The starting design is a nanobody that lays its CDR3 loop along a strand of its target, acetyl-CoA synthetase from Streptomyces, while CDR1 and CDR2 rest against the surface nearby. All structures and outcomes here come from computer prediction, with nothing measured in a lab.

Target sequence, possibly a single domain: MTPSSSPRGTTTATPSSGCVAGSATVTHSSGDASVESLCVRSGTTVTVVLEPRSQGSWPQPRSSNPMLALVASSVADGKGGLRVTVRAARIGAASVTWGPENAPLFTLRLSVAAYPVQ

Starting nanobody: QVQLQESGGGLVQPGSSLRLSCAASGFTFSSSRLHWVRQAPGKGPEWVSIIDGSDGDTNYATSVKGRFSISRDNPSKTLYLQMNSLRPEDSAVYYCARLLVLAIPGDGRNIRFKYRGQGTQVTVSS

Here is the predicted structure of the unmutated complex.
Amino acid sequence: MTPSSSPRGTTTATPSSGCVAGSATVTHSSGDASVESLCVRSGTTVTVVLEPRSQGSWPQPRSSNPMLALVASSVADGKGGLRVTVRAARIGAASVTWGPENAPLFTLRLSVAAYPVQ
Amino acid sequence: QVQLQESGGGLVQPGSSLRLSCAASGFTFSSSRLHWVRQAPGKGPEWVSIIDGSDGDTNYATSVKGRFSISRDNPSKTLYLQMNSLRPEDSAVYYCARLLVLAIPGDGRNIRFKYRGQGTQVTVSS
């Protein structure tokens, strides 16, 4: 049994480093922890799926540093959920936040690491 | 309290079919993205299938596409996996799960669980 296609951007060091390469999906519901952290390699696309809230829709996200973590799209699903694409463009750290600055609904903390040189 | 409980596993011969069930409670079932993930002895978790909460879209790992079918029944809060044409390499503990992180196409080993059940054993042996 093999994964669907050849690993792309993934090295044998990915499990040991904990940083995801290629693409990743983060799924969040309002009852989950309000802060999540994820380490990705530069060039990774992160899809954030926000499941419907019981109290209103999800607000549009903000990046603390769009040069590092660019919100490329943010599309409501018509049923209260939100699907957001974030591109991890540069090495460093950034946060993508939904909701008021003083009381965020959800924050994704991205650490963007260099792609390992082989 | 979130609960997921898998059932329906067993010992079967190659080519057989099984239908797995997962009883769920403690969260909004109808709007949740739900997955099946399997784990063979000595191996990491391997993603099998997803059913999306928003539109009900499904997807499958290449290794099971065309043989397995995921579905759910919202009134009974039950997720299903219909497994046809079973092969020895399908032998594993099968979990229904809500995932925090799924890395694609990197490999199924980059899975971070939000919740999963205790699993149900499927053994395919001649």

Numbering runs sequentially along each chain, without an antibody scheme. Binder L100, L102 and I104 pair backbone to backbone with target T27, T25 and S23. Around them, binder D52, R98, R112 and K114 form salt bridges with target R83, E51, E36 and D32, respectively. Each round is compared with the reference, the best design up to that point.

## Round 1: Positions 104, 111 and 113

Problem: What happens with I to E at position 104, I to F at position 111 and F to L at position 113, all in CDR3?

Solution: The variant is predicted to bind better and becomes the reference. Binder E104 keeps the backbone pairing with target S23, positions 111 and 113 make no steady contact before or after, and binder R112 loses its bridge to target E36. These contacts don't explain the gain, and no single replacement can take the credit.

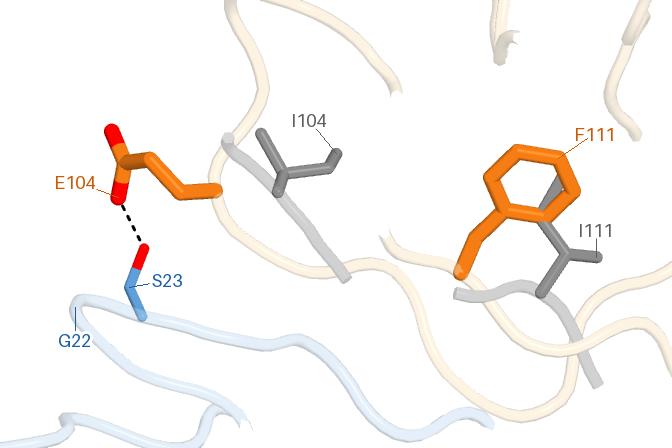
I to E at position 104 and I to F at position 111, with old side chains gray, new ones orange, and target G22 and S23 blue. In every panel, a dashed line is a polar contact in that particular model; a bond that most other predictions lack is treated as absent in the text.

## Round 2: Position 101

Problem: How does V to T at position 101 fare?

Solution: It ranks far lower. Binder V101 packs against target L38, whereas the threonine variant cannot be placed confidently. The side chains are similar in shape, so the likely cost is putting a hydroxyl into a hydrophobic contact.

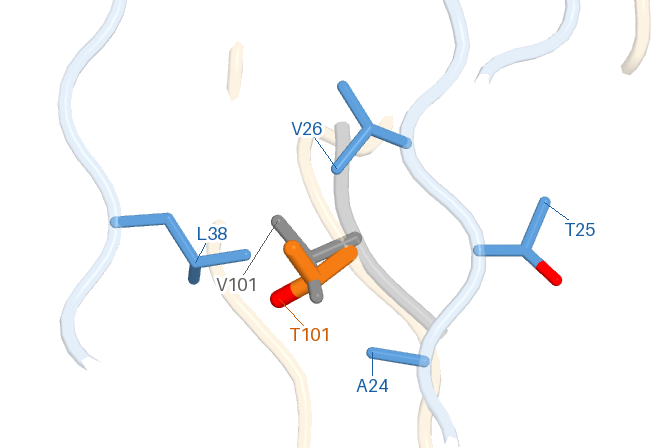
V to T at position 101, near target V26 and L38.

## Round 3: Position 103

Problem: What about A to S at position 103, further along CDR3?

Solution: Predicted affinity is lower. Alanine rests on target V20; serine instead hydrogen-bonds to the backbone of target S23. The binder shifts, and its R112 regains target E36, but these polar gains apparently don't repay the lost packing.

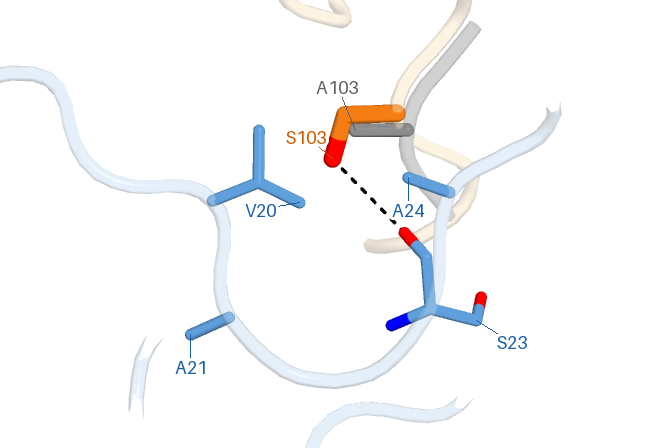
A to S at position 103, beside target V20 and S23.

## Round 4: Position 52

Problem: In CDR2, what does D to Y at position 52 do?

Solution: It is computed to be strongly unfavorable. The salt bridge to target R83 disappears, and tyrosine finds no lasting partner. In the shifted pose, binder S32 gains a hydrogen bond to target E51, while binder R33 loses its own to target T27. The aspartate's charge probably anchors this side of the interface.

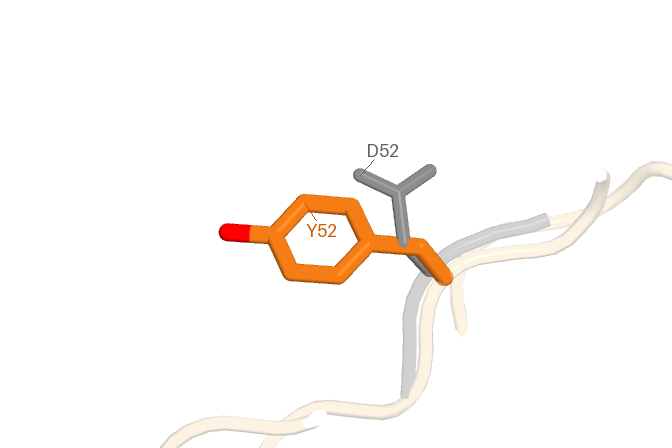
D to Y at position 52, with the old binder overlaid on the new pose.

## Round 5: Position 112

Problem: Does R to K at position 112, in CDR3, matter?

Solution: The variant is predicted to bind worse. Arginine hydrogen-bonds to target S17 in the reference, while lysine bridges to target E36. The charge is unchanged, so arginine's reach and broader hydrogen-bonding group may be what counts.

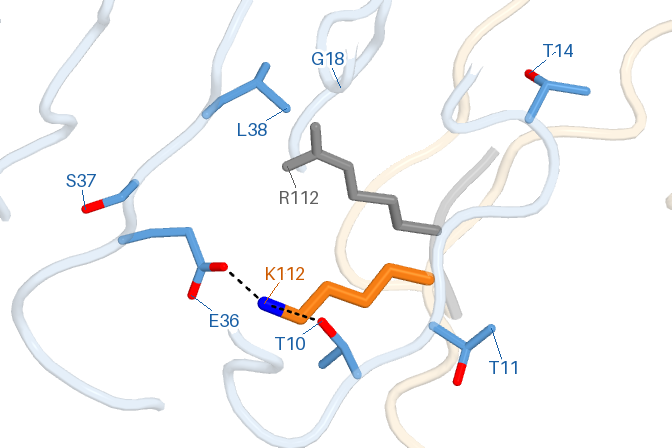
R to K at position 112, near target E36, S37 and L38.

## Round 6: Position 112 again

Problem: And R to Y at position 112?

Solution: Predicted affinity is much lower. Where arginine reaches target S17, tyrosine leaves the complex without a reliable arrangement. A rigid, neutral ring may be a poorer stand-in for arginine than lysine is.

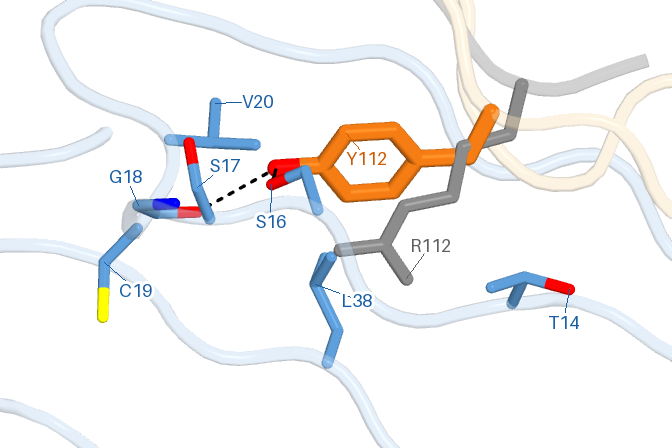
R to Y at position 112, near target S17, V20 and L38.

## Round 7: Position 33

Problem: What follows from reversing a CDR1 charge, with R to E at position 33?

Solution: The design is expected to be a much weaker binder. Despite the like charge of target R83 nearby, arginine packs against target T27 and V49 and hydrogen-bonds with T27 and E51. Glutamate keeps only the T27 hydrogen bond, the pose moves, and binder D52 loses target R83. Arginine's fit seems to outweigh any repulsion.

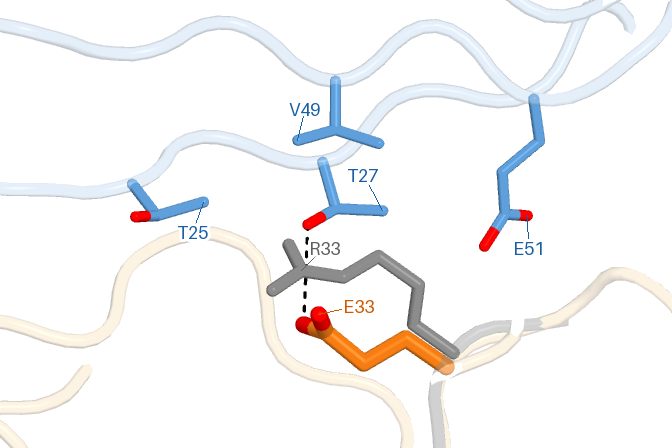
R to E at position 33, with target T27, V49 and E51.

## Round 8: Position 31

Problem: How does S to K at position 31, also in CDR1, compare?

Solution: It ranks lower. Both residues lie against target P52, so the contacts offer no clear reason.

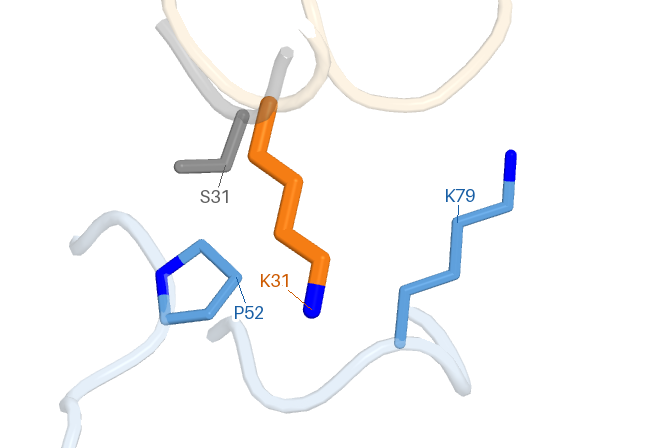
S to K at position 31, beside target P52 and K79.

## Round 9: Position 103 again

Problem: What does A to K at position 103 bring?

Solution: This replacement is computed to be highly unfavorable. Lysine trades packing against target V20 for a hydrogen bond to the backbone of target A21, and the pose shifts. Binder S32 and R98 gain target E51 and D32, but binder D52 loses target R83, and target T27 loses both its packing with binder R33 and its pairing with binder L100. Taken with serine, this suggests the site suits something small and nonpolar.

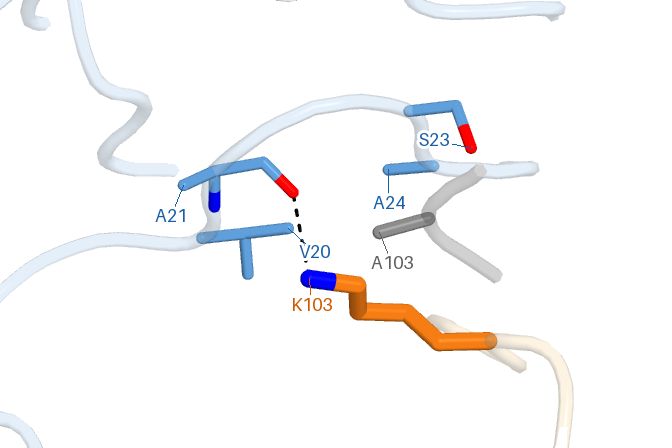
A to K at position 103, near target V20 and A21.

## Round 10: Position 98

Problem: At the base of CDR3, what is the effect of R to L at position 98?

Solution: Predicted affinity is higher, and L98 joins the reference. Arginine's hydrogen bond to target S29 and bridge to target E51 vanish, and leucine makes no steady contact. As the binder shifts, target E36 loses its packing with binder L100 but regains its bridge to binder R112. Leucine may help the loop settle, though the contacts alone don't establish why.

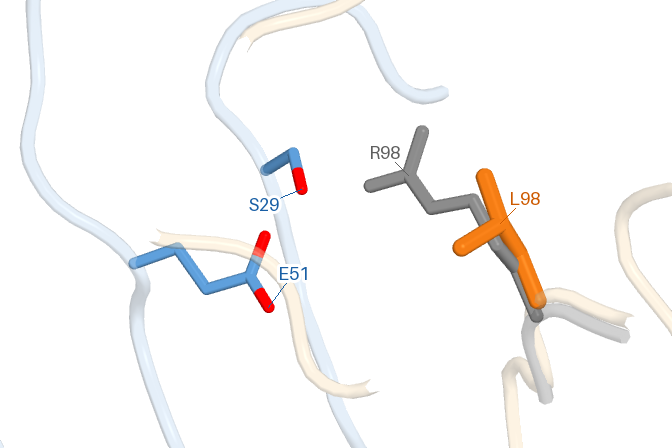
R to L at position 98, with target S29 and E51.

## Round 11: Position 105

Problem: What comes of P to D at position 105?

Solution: The variant ranks higher and is carried forward. Proline only grazes target S23, and aspartate just brushes target A21 and S23. Such light contact explains little; freeing the CDR3 backbone from proline's ring is one possibility.

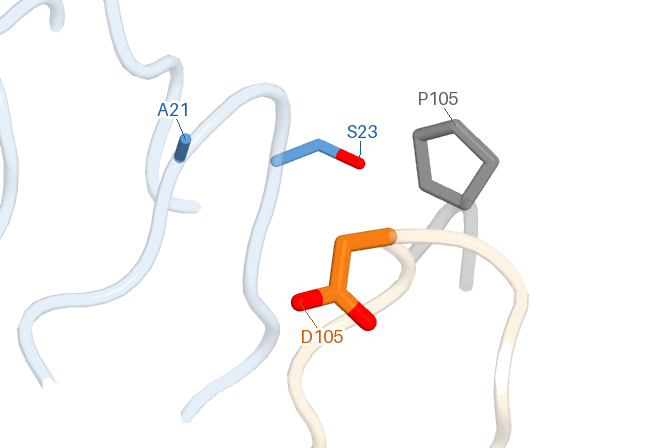
P to D at position 105, beside target A21 and S23.

## Round 12: Positions 100, 101 and 104

Problem: How do L to I at position 100, V to I at position 101 and E to L at position 104 fare together?

Solution: The combination is predicted to bind far worse. Binder I100 still pairs with target T27 and adds packing against target E36, and binder I101 stays on target L38. Position 104, however, loses its pairing with target S23 and the hydrogen bond glutamate now makes to target T25. Binder R112 also lets go of the backbone of target S37. The strand pairing may be fraying, but no replacement can be blamed alone.

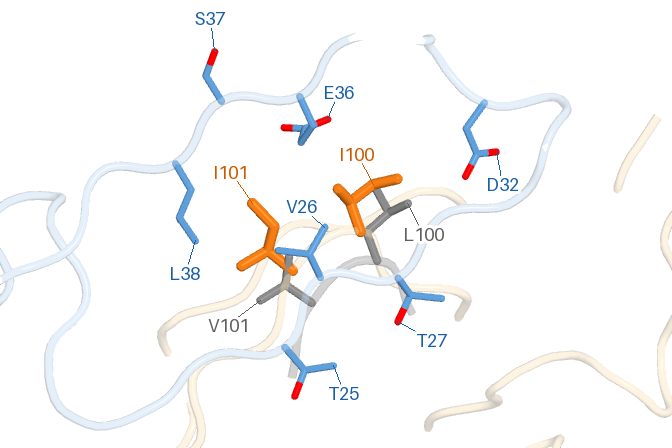
L to I at position 100 and V to I at position 101, near target T27, E36 and L38.

## Round 13: Positions 31, 33 and 54

Problem: What about S to Y at position 31, R to S at position 33 and S to Y at position 54?

Solution: The design ranks far lower, and its placement is uncertain. In the reference, binder S31 touches target P52, binder R33 spans target T27, V49 and E51, and binder S54 meets target D77 and K79. Added bulk, the missing arginine or both could be responsible.

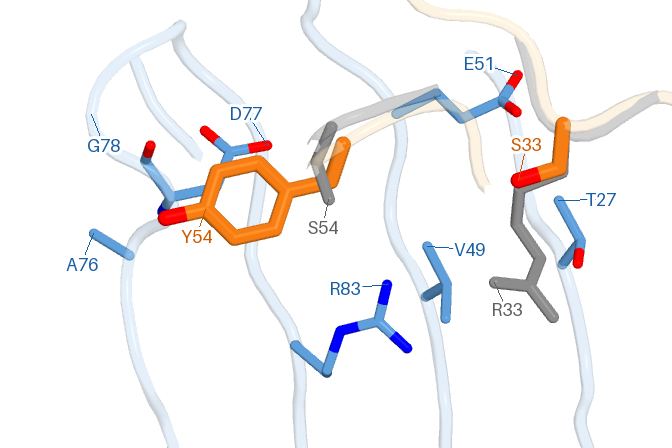
R to S at position 33 and S to Y at position 54, overlaid on the reference pose near target T27, V49 and D77.

## Round 14: Position 114

Problem: Late in CDR3, what does K to Y at position 114 do?

Solution: A much weaker binder is expected. Lysine both packs against target D32 and forms a salt bridge with it, while the tyrosine variant has no dependable pose. Losing the positive charge is a plausible cause.

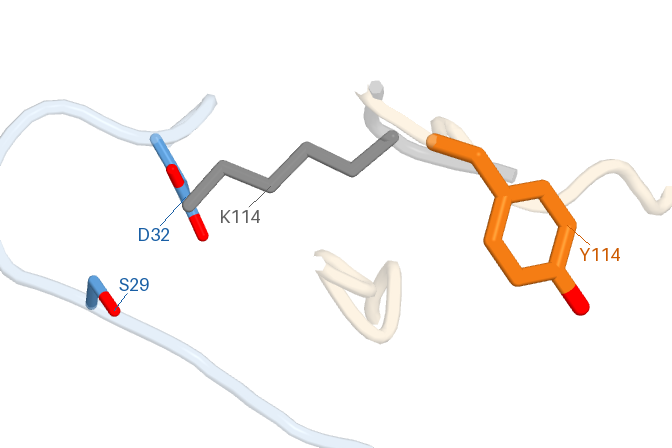
K to Y at position 114, overlaid on the reference pose beside target S29 and D32.

## Round 15: Position 114 again

Problem: How does a smaller residue behave, with K to T at position 114?

Solution: This too is computed to be strongly unfavorable, with no trustworthy pose. Large and small neutral residues fare alike, which points to lysine's bridge with target D32 as the missing piece.

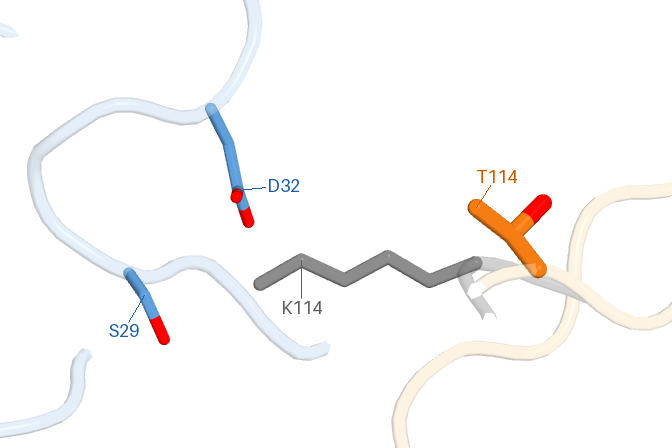
K to T at position 114, overlaid on the reference pose beside target S29 and D32.

## Round 16: Positions 33, 104 and 105

Problem: What results from R to L at position 33, E to I at position 104 and D to P at position 105?

Solution: Predicted affinity is far lower, and the binder's position is unresolved. Leucine's side chain cannot hydrogen-bond to target T27 as arginine's does, and the other replacements undo earlier changes near target S23 and T25. Their separate effects are unknown.

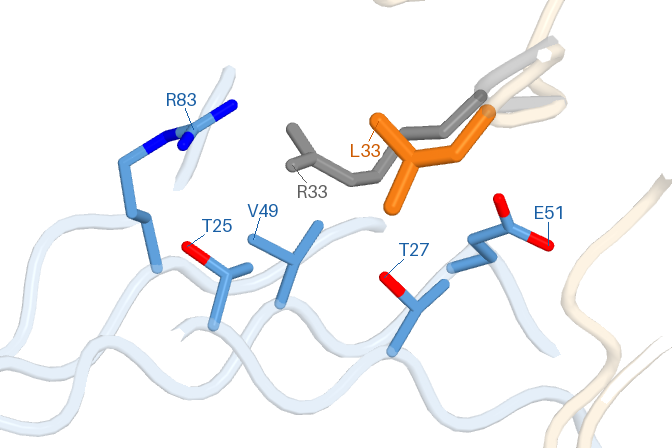
R to L at position 33, overlaid on the reference pose near target T27, V49 and E51.

## What this target wants

The best design is the reference from round 11, which carries L98, E104, D105, F111 and L113 and is predicted to bind far better than the start.

Final nanobody: QVQLQESGGGLVQPGSSLRLSCAASGFTFSSSRLHWVRQAPGKGPEWVSIIDGSDGDTNYATSVKGRFSISRDNPSKTLYLQMNSLRPEDSAVYYCALLLVLAEDGDGRNFRLKYRGQGTQVTVSS

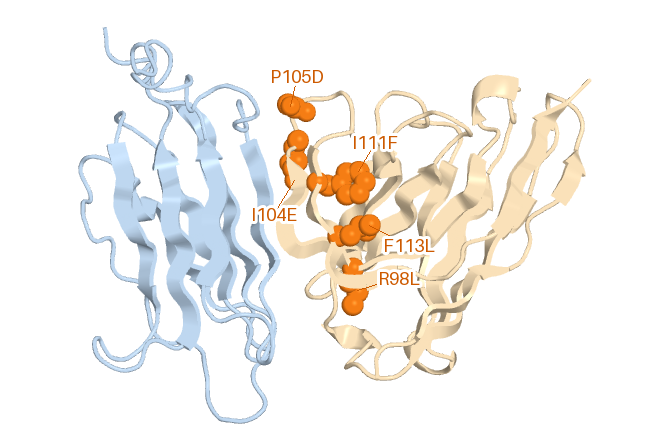
The final complex, with the target pale blue, the binder pale orange and side chains that differ from the start as orange spheres.

The predictions favor a CDR3 whose positions 100, 102 and 104 pair with the target backbone at T27, T25 and S23, supported by compact nonpolar side chains: binder V101 on target L38 and binder A103 on target V20. Around that core, they favor binder D52 opposite target R83, binder K114 opposite target D32, binder R112 near target E36 and S37, and binder R33 across target T27 and V49. Leucine at 98 and aspartate at 105 are also favored, despite little direct contact.

The predictions argue against polar residues at binder positions 101 and 103, lysine at 31, and replacing R33, D52, R112 or K114. A salt bridge alone is an unreliable guide: binder K112 gains one and ranks lower, while binder L98 gives one up and ranks higher.